Interviewer: The target is a DNA primase/polymerase bifunctional N-terminal domain-containing protein from Streptomycetaceae: MNAEAAPNDEPAAYPAAASPHAHAHPHAPLPYRPDWVPTSGHQLSRTGVQFDAVRIAGLRAEEVADELAAETGGAAGPIIREAVGQRWMYFLCPPGSAAGYRWPPGIMRLGGTSTSVGYVGVPALHGDTWPLAWYSRPSEQSRFVDPALLYATLCRLVGWRPLKEPC

The starting nanobody, numbered sequentially along its chain, is: QVQLQESGGGLVQPGGSLRLSCAASGFTVRDSSMSWVRQAPGEGREWVSVISAGSSNGYYVDSVKGRFTIARDNVKNTLYLLMDSLKSDDTAVYYCAKSDKDDPFIGLIYWGQGTQVTVSS

A model of the two together, with the target as the first chain:
């Protein structure tokens, strides 16, 4: 039984599930695609509903993402990269979960507070998604980036020591 | 207060042209990253075109390259989308959006109310 993380798979373009007659059995699980991931192109999603987002500058973000992958055995969680400009990366965390941290200067948290409204462009898993791409895809084993792990990793890499630390 | 008001949408035949306008207040269009975003019936919102702060060049999704032009009028503090050779697939509500000057696509985004563009024969 193959249970390990395969390369991220395209969502299958299966027809609406019609119940097979009683003698047919499913043989494989459906490809994992969260409801908030579009089937093609990209879609803007309001933060604080399906996820919170932590935005980090491209070079630093790649270092953070690679450390997260190493610490999680390749299961860092969903991370989106912009292909242009500052090449920002967005680490997607459970909704509401990123609010409890004092993020370092230059880090933007996008969540569901009434004082700010944020959007994140979410690319499809495959096809033309310019200017967005998955740096790390969501999976059943890692549906979100762990915000505590992200915060600890980022603080270590940049030497950030706020007056009160989360843990 | 950041405010954005779109206008100029309407019904047009395939091959026709429209100019969309976005009047902005509470910030300077010249110094902001500005975008046009559209939402077709039953679909999510997608970027159509973006112009970064301090840039005269726009970026365009492939489906509109060569047909659409994003432009700023700094005197009127207004963003434009000039649409030529319109196709039925261009039917959508078009939104003007402001984002951070350094992140034209995502992040903290302010939206207008939208203007309907309908392309049908």

Designer: All structures and effects here are computed rather than measured, with each outcome drawn from comparing predicted interfaces.

Interviewer: What does I109R do in the binder's CDR3 loop?

Designer: The starting design has no reliable placement on the target, so I109's partners are unknown. The substitution is expected to reduce affinity, and the placement stays uncertain.

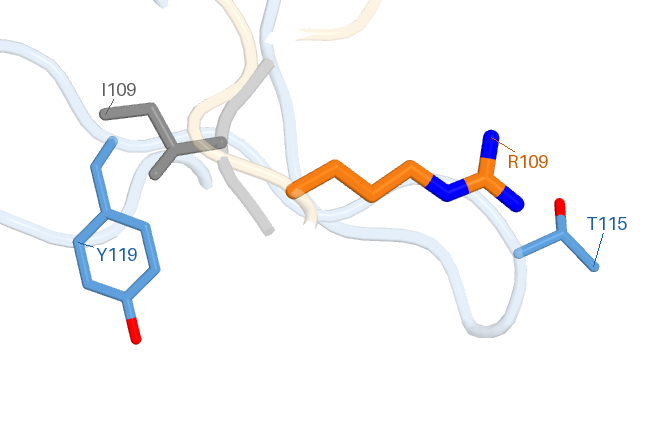
Binder I109R near target T115 and Y119, with the old side chain gray, the new one orange and target residues blue. Only one of the repeated predictions is pictured each time, with dashes for its possible hydrogen bonds; the text counts only contacts that most of the models share.

Interviewer: What about reversing a CDR3 charge with D100K?

Designer: It comes out behind in the prediction. Neither version docks convincingly, so contacts cannot explain why.

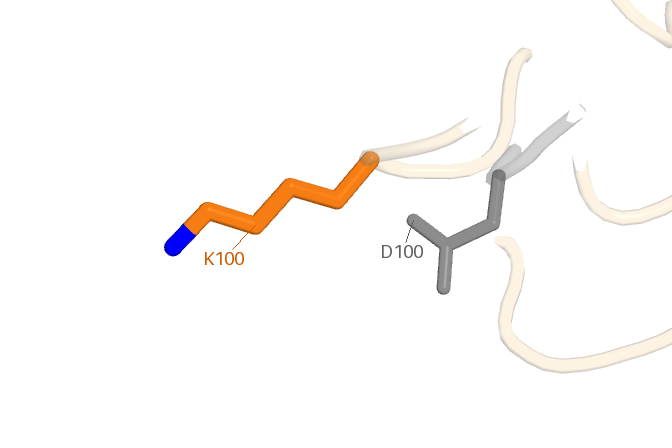
Binder D100K, with the old binder laid onto the new pose and no target residue close enough to draw.

Interviewer: And I109M, which keeps that position hydrophobic?

Designer: The predicted effect is negative, and the flexible methionine leaves the binding mode unresolved.

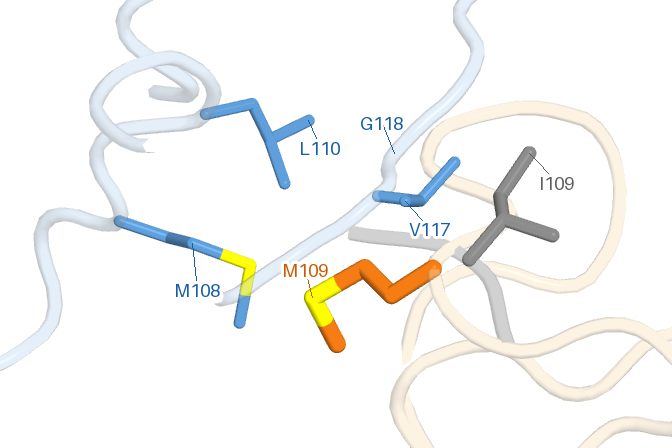
Binder I109M, overlaid in the new pose near target M108, L110, V117 and G118.

Interviewer: How does F105N fare, also in CDR3?

Designer: Trading the aromatic ring for a small amide is expected to lower affinity, with no trustworthy contacts to interpret.

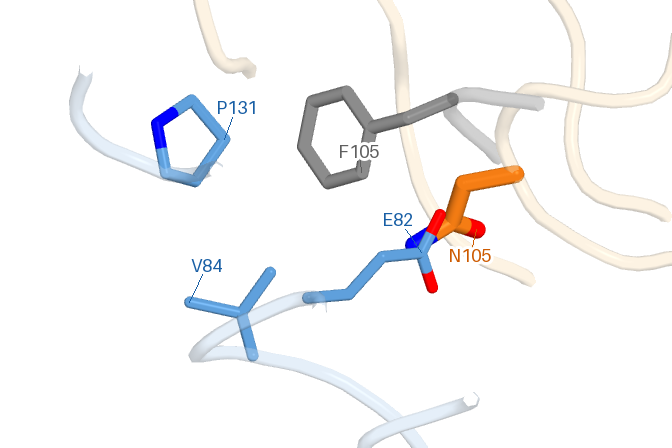
Binder F105N near target E82, V84 and P131.

Interviewer: What if D102M, D103I and I106L come together?

Designer: This removes two negative charges from CDR3 and reshapes a hydrophobic side chain. The prediction puts it behind, still without a settled pose, and no single substitution can be blamed.

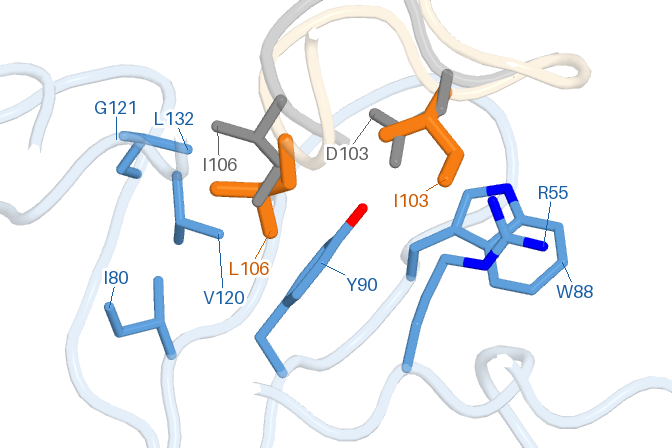
Binder I106L and D103I near target R55, W88, Y90 and V120.

Interviewer: And F105M?

Designer: Methionine keeps the hydrophobic character without the ring. Predicted affinity falls, for reasons the uncertain structure cannot reveal.

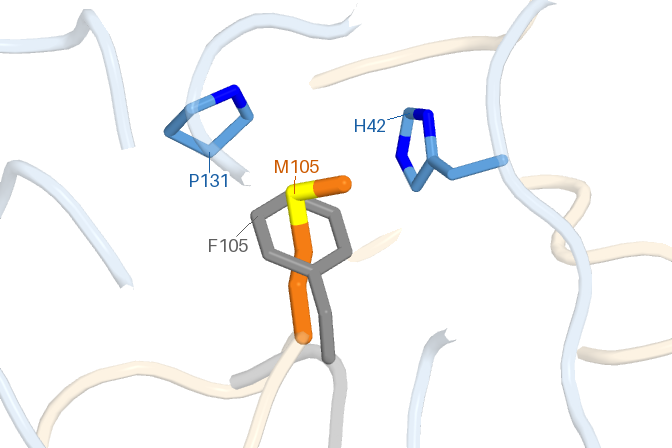
Binder F105M, overlaid in the new pose near target H42 and P131.

Interviewer: What happens with D100H?

Designer: Replacing the acid with a largely neutral ring has a negative predicted effect. The docking remains doubtful.

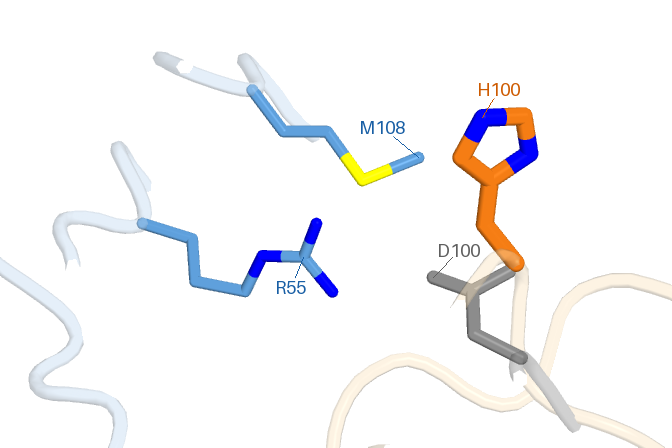
Binder D100H near target R55 and M108.

Interviewer: How about L108R, elsewhere in CDR3?

Designer: A positive charge in place of leucine is expected to reduce affinity. No dependable interface emerges.

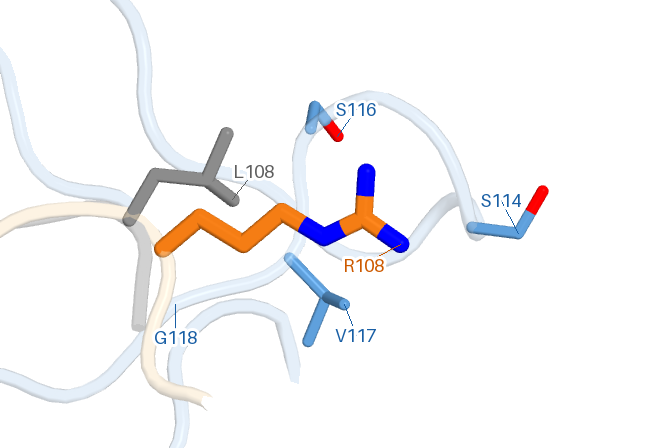
Binder L108R near target S114, S116, V117 and G118.

Interviewer: What comes of combining D103F, I106V and L108Y?

Designer: This more aromatic loop trails in the prediction, with no clear placement to explain it. The starting sequence remains the working design.

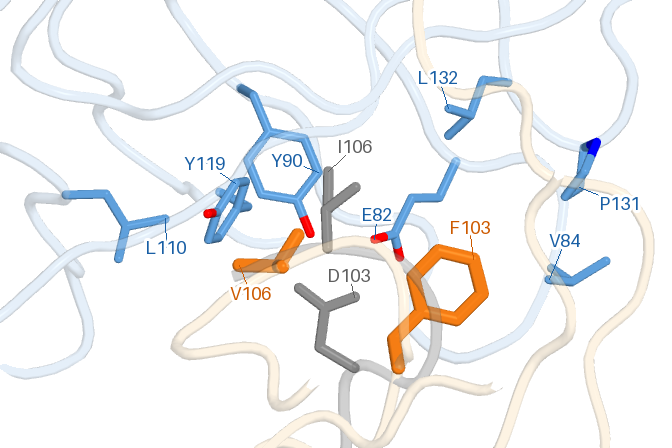
Binder I106V and D103F near target E82, V84, Y90 and Y119.

Interviewer: And I106N?

Designer: The isoleucine has no partners we can assign. Replacing it is expected to enhance affinity greatly, and this becomes the working design. The binder now has a defined pose, with N106 resting against target Y90 and V120 and hydrogen bonding to the backbone of target G121. The site probably rewards a compact amide that can satisfy polar groups, which isoleucine, leucine and valine side chains cannot do.

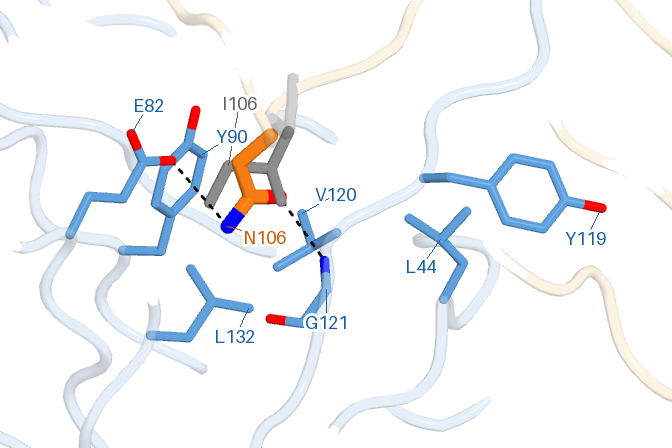
Binder I106N near target E82, Y90, V120 and G121.

Interviewer: With N106 in place, what does L108I do?

Designer: Binder L108 lies against target L44 and shares a backbone hydrogen bond with target Y119. Isoleucine comes out ahead in the prediction and is kept. It touches target L110 and S116 instead. In the binder's framework, E46 and W47 gain contacts with target H42, and W47 with target L44, while R45 loses target Y119. Branching nearer the backbone may reseat the loop and framework favorably in this sequence.

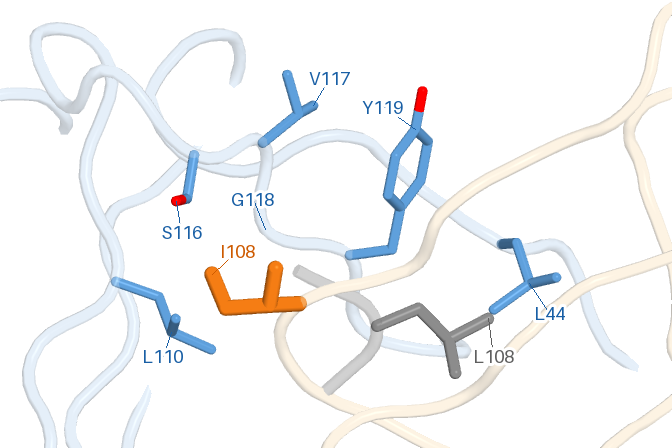
Binder L108I near target L44, L110, S116 and Y119.

Interviewer: How does I109R behave in this background?

Designer: Binder I109 now leans on target Y119 and makes a backbone hydrogen bond with target V117. The predicted effect is strongly negative, so isoleucine stays. Arginine only grazes target S116, V117 and G118. Binder D103 gains a salt bridge to target R55, but binder N106 loses a hydrogen bond to target E82. The long, charged side chain seems unable to preserve the close fit along this stretch.

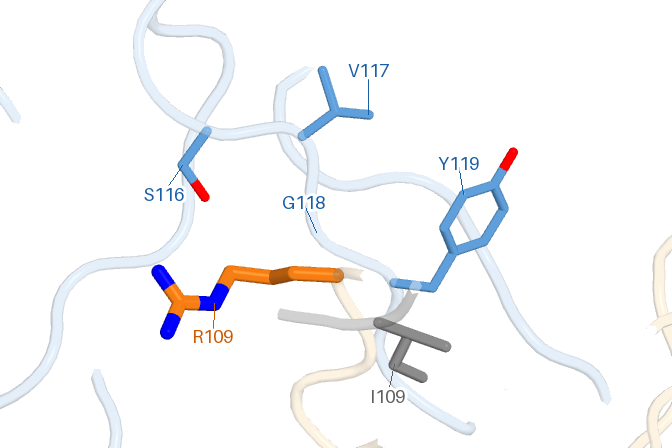
Binder I109R near target S116, V117, G118 and Y119.

Interviewer: What about a step combining D100E, F105Y and G107R?

Designer: Binder D100 forms a salt bridge with target R55, F105 nestles against target E82, V84 and P131, and G107 pairs with the backbone of target Y119. The combination is expected to reduce affinity sharply and is dropped. The binder can no longer be placed reliably. All three side chains grow, so crowding is plausible, but their effects cannot be separated.

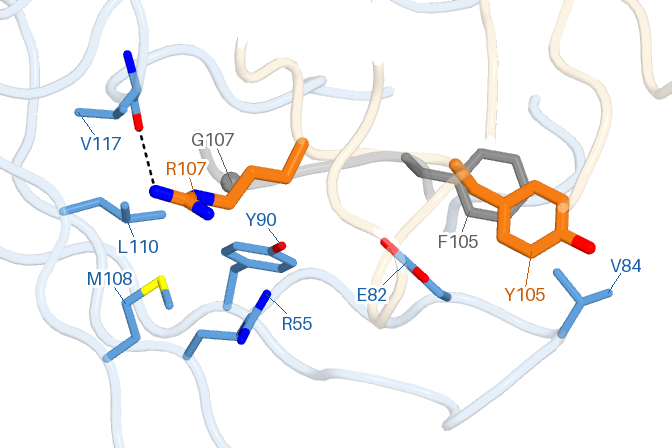
Binder G107R and F105Y near target R55, E82, V84 and Y90.

Interviewer: And S32A, D103G and I108L together?

Designer: Binder S32, in CDR1, has no consistent target contact. Binder D103 touches target W88 and hydrogen bonds to target Y90, but sits near the like charge of target E82. Binder I108 contacts target L110 and S116.

This step comes out far ahead in the prediction and becomes the working design. A32 still lacks a steady partner, G103 only brushes target E82 and W88, and L108 regains target L44 and the backbone bond to target Y119. The pose shifts: binder Y59 engages target H42 as binder E46 and W47 lose contacts there, and binder R45 returns to target Y119.

Glycine may relieve charge repulsion and let the loop bend more easily, but no variant isolates it. Since leucine earlier trails isoleucine, the preference at 108 may depend on context, or the other substitutions may outweigh its cost.

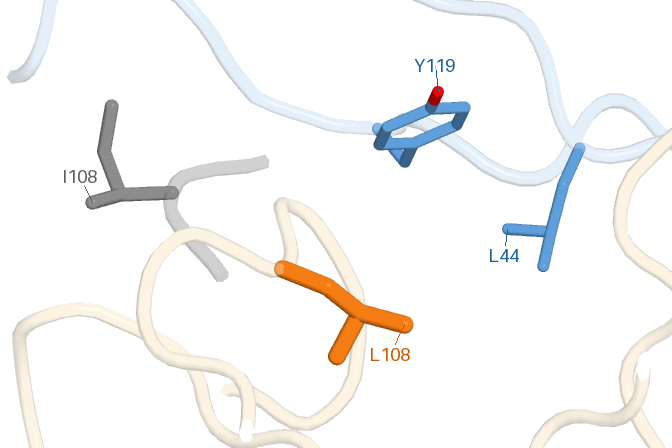
Binder I108L, overlaid in the new pose near target L44 and Y119.

Interviewer: What does I51L do in CDR2?

Designer: Binder I51 has no regular partner on the target. Predicted affinity is essentially unchanged, so the substitution is not kept. L51 touches target A6 and binder T69 reaches target A5, but these contacts near the target's N-terminus apparently add little.

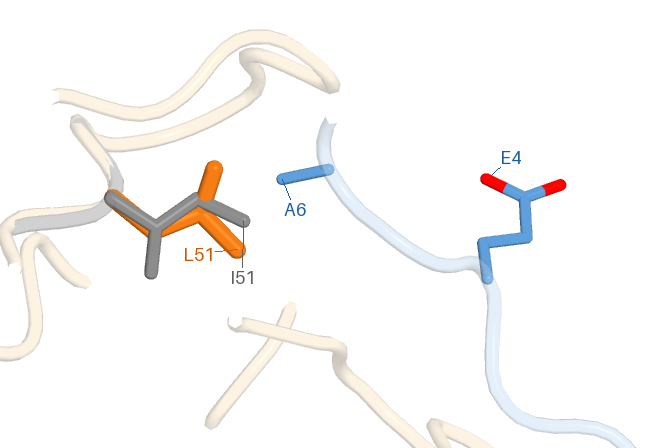
Binder I51L near target E4 and A6.

Interviewer: Which design is best overall?

Designer: The one carrying S32A, D103G and I106N, with position 108 back to leucine. Its interface is confidently modelled, and its expected affinity is far above the start's: QVQLQESGGGLVQPGGSLRLSCAASGFTVRDASMSWVRQAPGEGREWVSVISAGSSNGYYVDSVKGRFTIARDNVKNTLYLLMDSLKSDDTAVYYCAKSDKDGPFNGLIYWGQGTQVTVSS

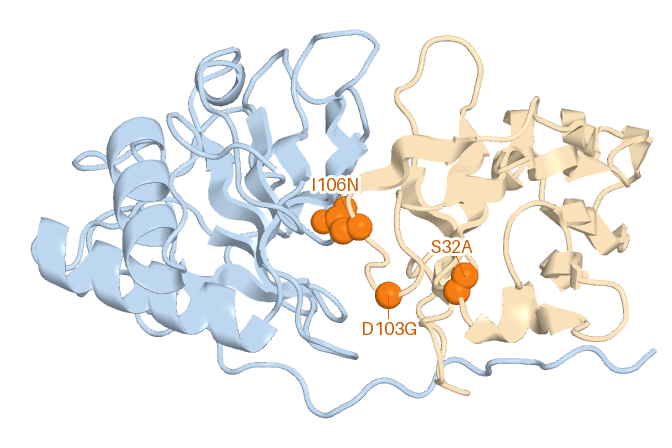
The whole final complex, with the target pale blue, the binder pale orange and side chains that differ from the start as orange spheres.

Interviewer: What does this target want from a binder?

Designer: The predictions favor a CDR3 that combines hydrogen bonds with close packing. The clearest preference is asparagine at binder 106, engaging target E82, Y90, V120 and G121. Beside it, binder G107 and L108 pair with the backbone of target Y119. The favored loop also has aspartate at 100 facing target R55, phenylalanine at 105 against target V84 and P131, leucine or isoleucine at 108, and isoleucine at 109 against target L110.

Outside that loop, the modelled interface uses hydrophobic and aromatic support, though no step varies these positions. Binder V37 and W47 cover target L44, Y59 meets target H42 and W130, and W111 joins R45 against target Y119.

The predictions disfavor arginine at binder 109 and enlarging 100, 105 and 107 together. In the poorly placed starting design, they also disfavor lysine or histidine at 100, losing the ring at 105, arginine at 108 and methionine at 109. More tentatively, they favor a small, uncharged residue at binder 103 over an acid beside target E82.